# Minibinder variants against a GntR-type helix-turn-helix protein

The starting design is a 93-residue helical minibinder that lays its first helix against the target, an HTH gntR-type domain-containing protein. All structures and binding outcomes here are computed, not measured.

Target sequence: MHLLERLPRETGRDYALRTIKENIISLDLAPGSLVSENELSAEMGLSRTPVRESLIELAKVKIVEIIPQKGSVVSRIDYDLVEESRFMRHVLECAVVELDCELAGPDELNRLEENVKLQNFYLEHGSAESLMEMDNQFHSILFEIAQKKQVYSLIQNISIHFDRVRRMALESNKDLKIVEDHAQILNAIRSNDPQQARYLTQIHLSRYKFDAAAIRERYPQYF

Starting design: SELLQELNRKYEAIAIKLAFYLYMNGLDDLANLTLKLIKEYFKTGKFDPAIMKFLGSYMKDYDFSKSSESFKKSGKKLVDVVEEYMKYEEENQ

Modelled complex:
């Protein structure tokens, strides 16, 4: 398991949740694997209580199944839950980019542009994991500009179903199209064209429907 | 070991981001050196400690007073990670 650095003022529960989530998305805690509270607590340097609370939160969104006295099983890919998560992201992100057309000033546009440039840089020089991190930051910035940071925070656990599939679907050709989508969405926001921003976001998120079929073929062990 | 693998992965992500900001700030020779370090990592799974130490020392002494917050953060993260890596090597040698 990859340990993250603890953020300022981060509680043990929030650290445990963030760390377990990232390891589930990165597939280091693979679908179908068994994890124990004792092992996770020891690795993170935490007591069992914050780890247990974090696993309960993930169980509420069906990312893990808690088995009393045995541990927790990381859920296998459930395509219905992936599609529900994608649907949720679709509706919220379309609304968010429309708000961004109104609310983004020069500084916010510069932040988005720098992130898109970083994504292109990672396409050329980086790993798939580094590119996904910049992609995640792009969407986080979109919600921040729209003043919906709390909404973004609340949906992160449910989004794990979708985010795992995104991780599995990272391919050089598909990654190029995804980064091009982000550049076009940014251009629509910069031009204050909310209908175009919404339309491009719909196209962008629809790409992951086709990836789900390829993911089952490529990773049958995770289903 | 798992600890070394974790340090190497952390360095990769930080080094790539730093190379980007080095280019954006006109430090092309350092950016190229940083990318060379990353290319060797992809081949060998390890970073050259001498190049890492040089980059860490350079960023530690760099004057960020006219730099973006993103560039400053990137440089300071590299310093921290280089110090962590050198401590790991010292304790395991």
């Amino acid at each position: 398991m990859h340990l993250l650095e603890r953020l300022p003022r981060e509680t043990g529960r929030d650290y445990a949740l963030r760390t377990i989530k990232e390891n589930i998305i990165s597939l280091d805690l693979a679908p179908g694997s068994l994890v124990s509270e004792n092992e996770l607590s020891a690795e993170m340097g935490l007591s069992r209580t914050p780890v247990r609370e974090s696993l309960i939160e993930l169980a509420k969104v069906k990312i893990v199944e808690i088995i009393p006295q045995k541990g927790s099983v990381v859920s296998r890919i459930d395509y219905d839950l992936v599609e529900e998560s994608r649907f949720m992201r679709h509706v919220l992100e379309c609304a968010v980019v429309e708000l961004d057309c109104e609310l983004a000033g020069p500084d916010e546009l510069n932040r988005l542009e720098e992130n898109v440039k970083l994504q292109n840089f990672y396409l050329e020089h980086g790993s798939a994991e580094s590119l996904m991190e910049m992609d995640n930051q792009f969407h986080s910035i979109l919600f921040e500009i729209a003043q919906k940071k709390q909404v973004y925070s609340l949906i992160q656990n449910i989004s794990i179903h979708f985010d795992r599939v995104r991780r599995m679907a990272l391919e050089s050709n598909k990654d190029l199209k995804i980064v091009e989508d982000h550049a076009q969405i940014l251009n629509a926001i910069r031009s204050n064209d909310p209908q175009q921003a919404r339309y491009l976001t719909q196209i962008h998120l629809s790409r992951y429907k086709f990836d789900a079929a390829a993911i089952r073929e490529r990773y049958p062990q995770y289903f | 070991s798992e600890l070394l693998q974790e340090l190497n992965r952390k360095y990769e992500a930080i080094a790539i981001k730093l190379a980007f900001y080095l280019y954006m700030n006109g430090l092309d020779d350092l950016a190229n050196l940083t990318l060379k370090l990353i290319k060797e990592y992809f081949k060998t799974g390890k970073f050259d400690p001498a190049i890492m130490k040089f980059l860490g020392s350079y960023m530690k002494d760099y004057d960020f007073s006219k730099s973006s917050e993103s560039f400053k953060k990137s440089g300071k993260k590299l310093v921290d990670v280089v110090e962590e890596y050198m401590k790991y090597e010292e304790e395991n040698q």

Binder Ile16, Ala19, Phe20 and Tyr23 on helix 1, with Leu35 on helix 2, surround Phe121 on a target helix. Nearby, binder Tyr21 and Ser70 hydrogen-bond to target Glu114. Earlier in helix 1, binder Glu6, Arg9 and Lys10 meet the target's N-terminal loop. Each candidate mutates the baseline, meaning the best binder so far.

## The Phe121 patch and the N-terminal loop

Candidate 1 changes tyrosine 23 to isoleucine, replacing a ring that rests against target Phe121. In this variant, predicted recognition of the target is far poorer. No reliable bound arrangement emerges, so the cause is a guess: a shorter, branched side chain may fail to reach Phe121. Tyr23 stays.

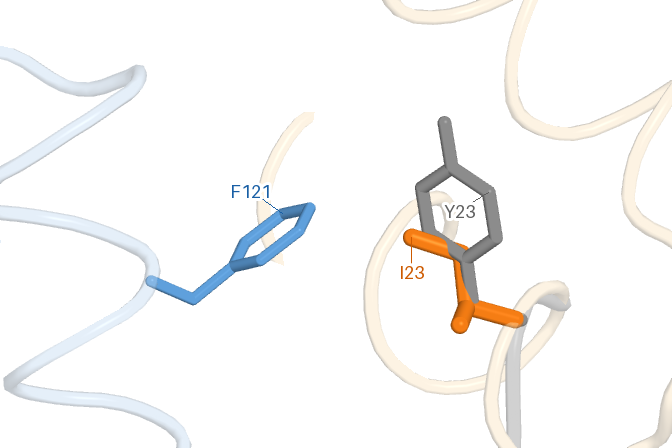
Tyrosine 23 to isoleucine, overlaid on the earlier pose, with the old side chain gray, the new one orange and target Phe121 blue. Only one of the repeated predictions is pictured each time, with dashes for its possible hydrogen bonds; only those that persist from model to model count as bonds in the text.

Candidate 2 changes glutamate 6 to isoleucine. The glutamate lies against target His2 and hydrogen-bonds to it. Applied to the baseline, the mutation is predicted to be roughly binding-neutral. Ile6 meets target Leu3 instead, while binder Phe20 loses contact with target Glu114. A nonpolar contact seems to replace a polar one at little net gain, and the baseline stands.

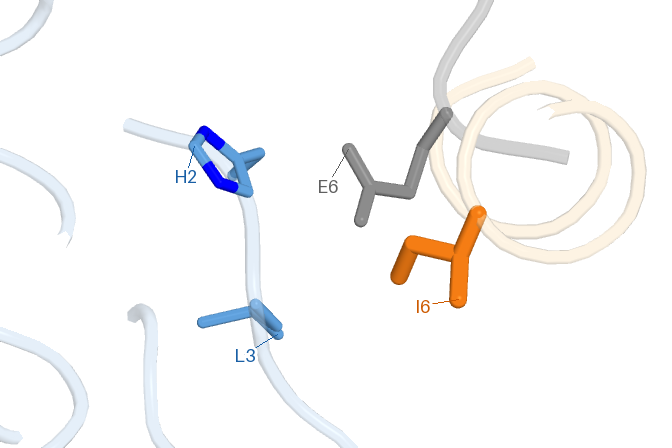
Glutamate 6 to isoleucine beside target His2 and Leu3.

Candidate 3 pairs arginine 9 to tyrosine with phenylalanine 20 to glutamine. Arg9 hydrogen-bonds to target His2, and Phe20 covers target Glu114, Lys117, Leu118 and Phe121. Grafting both onto the baseline greatly loosens its modelled grip. The binder cannot be placed with confidence. A polar amide probably suits the Phe20 site poorly, although either mutation could be responsible.

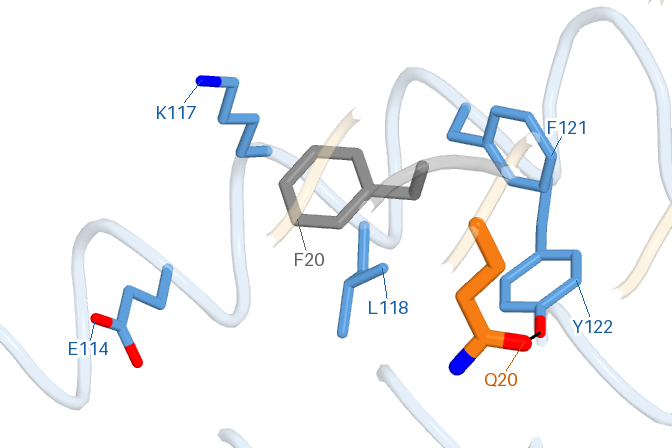
Phenylalanine 20 to glutamine among target Glu114, Lys117, Leu118, Phe121 and Tyr122.

Candidate 4 combines glutamate 2 to lysine, glutamate 6 to isoleucine and lysine 17 to arginine, all on helix 1. Glu2 has no consistent partner, Glu6 bonds to target His2, and Lys17 leans on target Leu118. Predicted recognition is better in this variant, which becomes the baseline. Lys2 grazes target Glu43, Ile6 meets target Leu3, and Arg17 brushes target Leu118, Tyr122, Met134 and Gln137. A positive charge near Glu43 may help, but only Ile6, neutral by itself, has been tried alone.

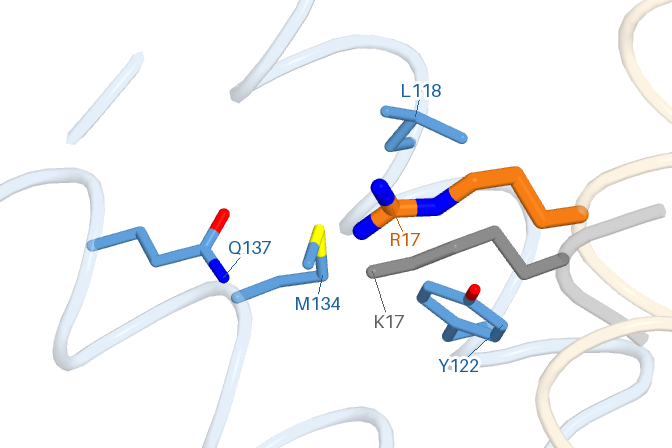
Lysine 17 to arginine near target Leu118, Tyr122, Met134 and Gln137.

Candidate 5 changes lysine 2 to arginine, alanine 19 to glycine and, on helix 4, glutamate 84 to arginine. Lys2 just reaches target Glu43, Ala19 sits against target Phe121, and Glu84 has no stable contact. Applied together, these mutations disfavor predicted binding. Arg2 nevertheless contacts target Leu3 and bonds to the backbone of target Ala42 and Glu43. Arg84 forms a salt bridge with target Glu5, and binder Phe42 settles against target Ser127. Gly19 hardly reaches Phe121, so lost packing and a more flexible helix may outweigh those gains.

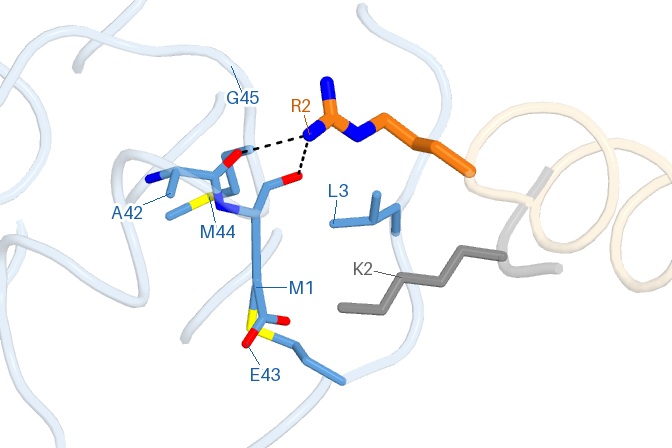
Lysine 2 to arginine near target Leu3, Ala42 and Glu43.

## Around target His125, Ser127 and Glu129

Candidate 6 changes glutamate 12 to aspartate (helix 1), phenylalanine 42 to leucine (helix 2) and serine 70 to phenylalanine (helix 4). The old residues lightly touch target Ser127, His125 and Glu114, respectively. Grafting in this set sharply loosens the computed grip, leaving no trustworthy complex. A bulky ring near Glu114 could crowd a polar site, but the effects cannot be separated.

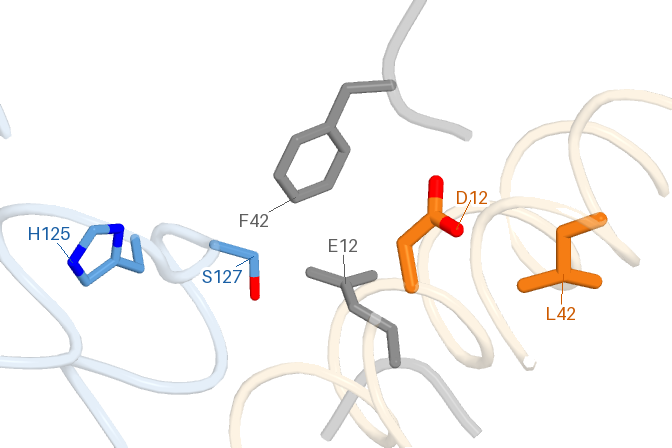
Glutamate 12 to aspartate and phenylalanine 42 to leucine, overlaid on the earlier pose by target His125 and Ser127.

Candidate 7 carries isoleucine 16 to asparagine, leucine 35 to phenylalanine and glutamate 84 to lysine. Ile16 contacts target Phe121 and Tyr122, Leu35 contacts target Phe121 and His125, and Glu84 is unpartnered. Predicted recognition is much poorer, and the binding geometry is unresolved. Adding polarity on one side of Phe121 and bulk on another plausibly disrupts the packing around it.

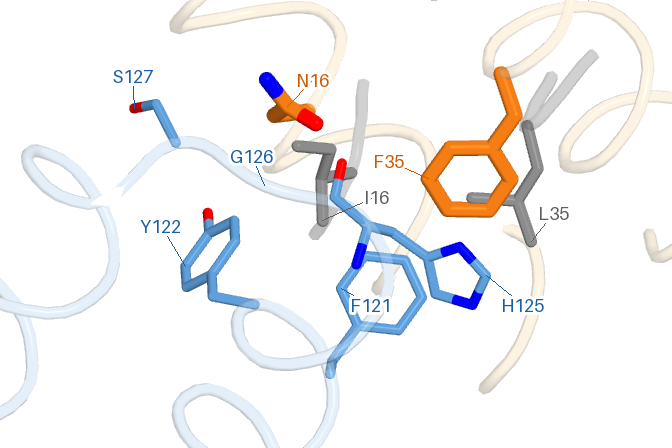
Isoleucine 16 to asparagine and leucine 35 to phenylalanine around target Phe121, Tyr122 and His125.

Candidate 8 reverses two charges, glutamate 12 to arginine and glutamate 84 to lysine. Glu12 skims target Ser127, while Glu84 makes no lasting contact. On the baseline, the pair disfavors modelled binding. Arg12 and Lys84 form salt bridges with target Glu129 and Glu5, respectively, but binder Asp80 now lies close to the like-charged Glu5. Exposed salt bridges often contribute little, perhaps too little here to offset that repulsion.

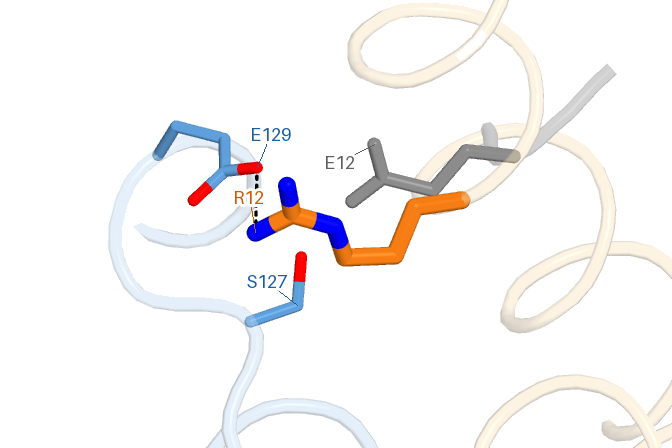
Glutamate 12 to arginine beside target Ser127 and Glu129.

Candidate 9 changes glutamine 5 to arginine, arginine 9 to histidine and, on helix 2, isoleucine 38 to tyrosine. Gln5 grazes target His2, Arg9 bonds to His2 and pairs with target Glu129, and Ile38 has no regular partner. Grafting these on loosens the predicted grip. Neither Arg5 nor His9 holds a contact, and Tyr38 only brushes target His125 and Ser127. Binder Arg17 gains packing against target Met134, which may not repay the loss of Arg9's reach and charge.

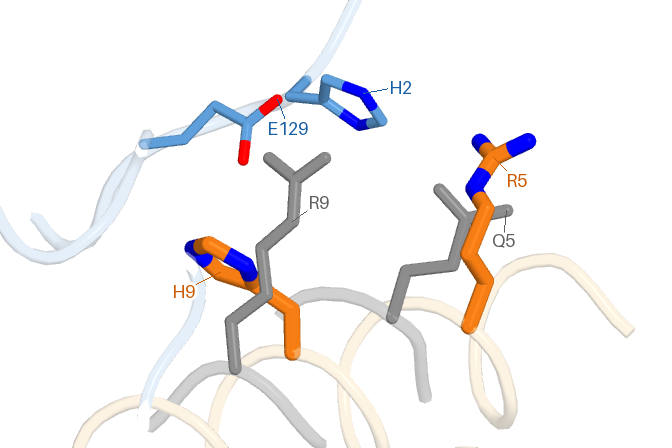
Arginine 9 to histidine and glutamine 5 to arginine with target His2 and Glu129.

## Along binder helix 1

Candidate 10 changes lysine 10 to isoleucine and glutamate 12 to leucine. Lys10 forms a salt bridge with target Glu5, and Glu12 lightly meets target Ser127. In this variant, computed recognition is far poorer, with no dependable placement. Isoleucine cannot pair with Glu5, which may matter, though Leu12 could also contribute.

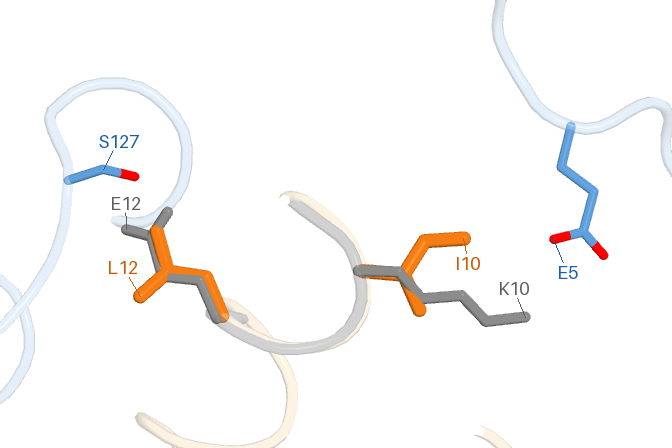
Lysine 10 to isoleucine and glutamate 12 to leucine, overlaid on the earlier pose by target Glu5 and Ser127.

Candidate 11 changes only isoleucine 16 to alanine, at the contact with target Phe121 and Tyr122. Applied to the baseline, this disfavors predicted binding. Ala16 scarcely reaches either ring, suggesting that a methyl group is too small to fill this nonpolar space.

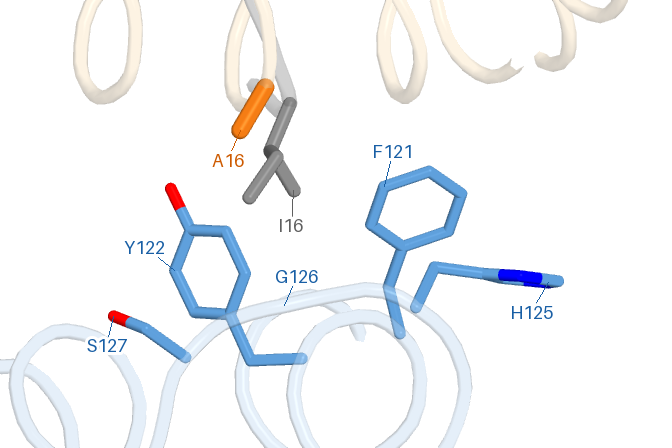
Isoleucine 16 to alanine facing target Phe121, Tyr122 and His125.

Candidate 12 combines glutamate 12 to leucine, arginine 17 to methionine and phenylalanine 20 to tyrosine. Glu12 grazes target Ser127, Arg17 skims the target around Leu118 and Met134, and Phe20 presses on target Lys117, Leu118 and Phe121. Grafting them in greatly weakens the expected grip, and no convincing complex forms. Burying tyrosine's hydroxyl could be costly, as could replacing charged surface residues with greasy ones.

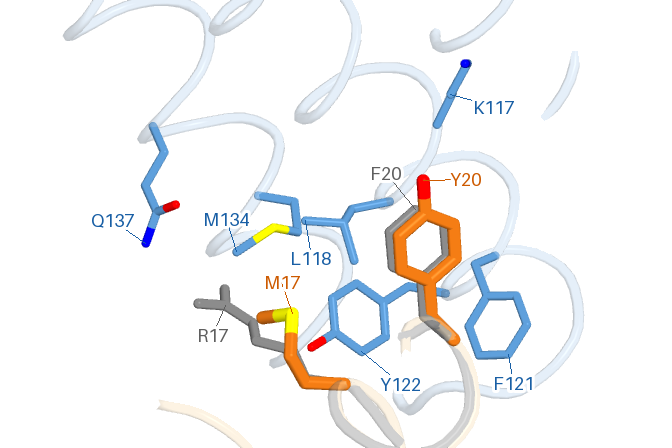
Phenylalanine 20 to tyrosine and arginine 17 to methionine, overlaid on the earlier pose near target Lys117, Leu118, Phe121 and Met134.

Candidate 13 changes arginine 9 to phenylalanine, glutamate 12 to arginine and leucine 35 to lysine. Arg9 links target His2 and Glu129, Glu12 brushes target Ser127, and Leu35 lies against target Phe121 and His125. Predicted recognition is far poorer here. Without a reliable structure, the lost polar link and a new charge beside Phe121 both remain plausible causes.

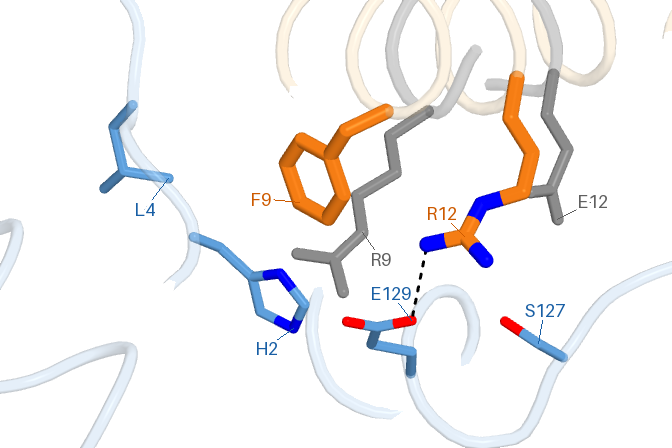
Arginine 9 to phenylalanine and glutamate 12 to arginine with target His2, Leu4, Ser127 and Glu129.

Candidate 14 changes lysine 2 to arginine, arginine 9 to glycine and glutamate 12 to proline. Lys2 and Glu12 graze target Glu43 and Ser127, respectively, while Arg9 holds target His2 and Glu129. Applied together, the mutations strongly disfavor computed binding. None of the new residues keeps a contact, and binder Ile6 leaves target Leu3. Glycine and proline both destabilize helices, so this end of helix 1 may fray.

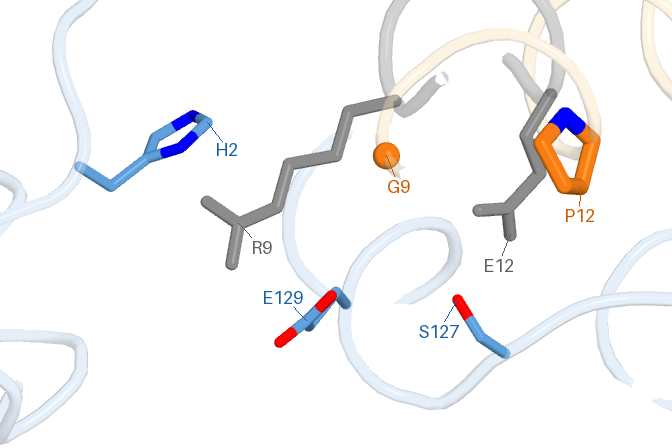
Arginine 9 to glycine and glutamate 12 to proline with target His2, Ser127 and Glu129.

Candidate 15 changes isoleucine 16 to leucine, again at the contact with target Phe121 and Tyr122. Grafting it onto the baseline greatly improves the predicted grip. Leu16 keeps both partners and adds target His125. Leucine has the same volume but branches farther from the backbone, which probably fits these rings better. Its helix preference alone seems insufficient, since alanine also favors helices. This candidate becomes the baseline.

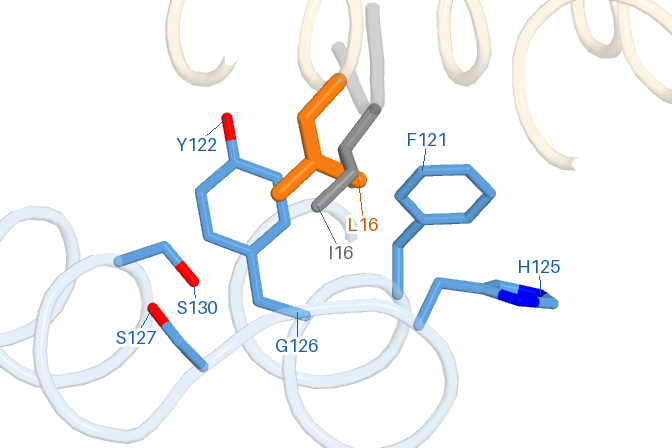
Isoleucine 16 to leucine among target Phe121, Tyr122 and His125.

## The interface center and its flanks

Candidate 16 changes phenylalanine 20 to glycine, removing the ring that spans target Glu114, Lys117, Leu118 and Phe121 in this baseline. Modelled recognition of the target is far poorer. Gly20 only skims Leu118 and Phe121, and binder Tyr21 gives up Glu114 for Leu118. Binder Arg17 gains a salt bridge with target Glu133 and binder Met24 meets target Lys117, but these apparently cannot replace the ring.

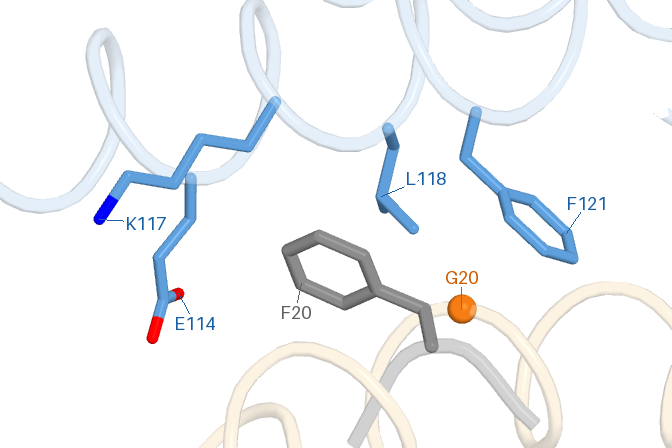
Phenylalanine 20 to glycine over target Glu114, Lys117, Leu118 and Phe121.

Candidate 17 pairs glutamine 5 to serine with lysine 10 to histidine. Gln5 brushes target Met1, His2 and Leu3, and Lys10 forms its salt bridge with target Glu5. Applied to the baseline, the pair strongly disfavors predicted binding. Neither replacement holds the target. Binder Lys2 and Ile6 also lose target Leu3, and Lys2 loses a hydrogen bond to the backbone of target Glu43. The shorter side chains seem to release this end of the helix.

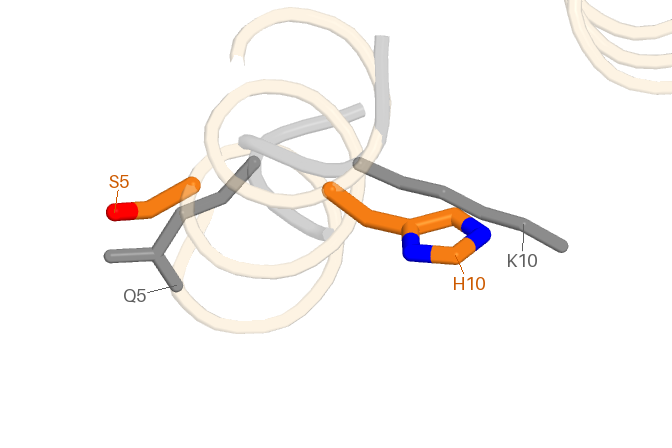
Lysine 10 to histidine and glutamine 5 to serine, with the old binder overlaid on the new pose.

Candidate 18 changes arginine 17 to lysine and phenylalanine 42 to arginine. Arg17 rests on target Leu118, and Phe42 grazes target His125, Gly126 and Ser127. Grafting both on improves the computed grip, and both are kept. Lys17 retains Leu118, Arg42 hydrogen-bonds to the His125 backbone, and binder Ser70 regains its bond to target Glu114. A long hydrogen-bond donor may suit the end of the target helix, although neither mutation is tested alone.

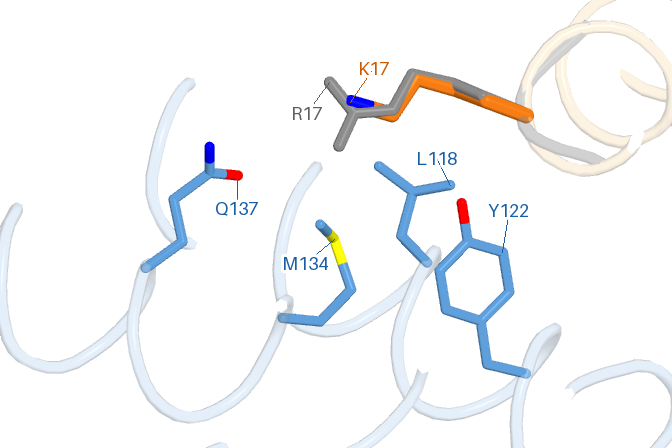
Arginine 17 to lysine near target Leu118, Tyr122, Met134 and Gln137.

## The whole interface

Candidate 18 is the best overall, with predicted binding far better than the start. It differs from the start by glutamate 2 to lysine, glutamate 6 to isoleucine, isoleucine 16 to leucine and phenylalanine 42 to arginine. Its interface is confidently modelled.

Final design: SKLLQILNRKYEAIALKLAFYLYMNGLDDLANLTLKLIKEYRKTGKFDPAIMKFLGSYMKDYDFSKSSESFKKSGKKLVDVVEEYMKYEEENQ

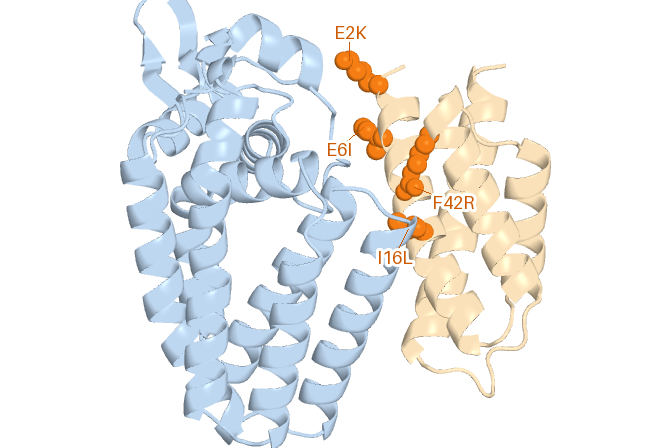
The final complex, with the target pale blue, the binder pale orange and side chains that differ from the start as orange spheres.

The predictions favor a close-fitting nonpolar surface around target Phe121. Single mutations support leucine at binder position 16, phenylalanine at 20 and tyrosine at 23. Binder Ala19 and Leu35 complete the patch, though their evidence comes from combined mutations.

On the flanks, the favored design uses long, positive side chains: Arg9 for target His2 and Glu129, Lys10 for target Glu5, and Arg42 for the target's His125 backbone. Binder Lys2 and Ile6 cover target Leu3, while binder Tyr21 and Ser70 offer hydrogen bonds to target Glu114.

The predictions argue against shrinking the central side chains or making them polar, shortening Arg9 or Lys10, and placing glycine or proline in helix 1. Extra salt bridges at the rim do not rescue any candidate that gains them here.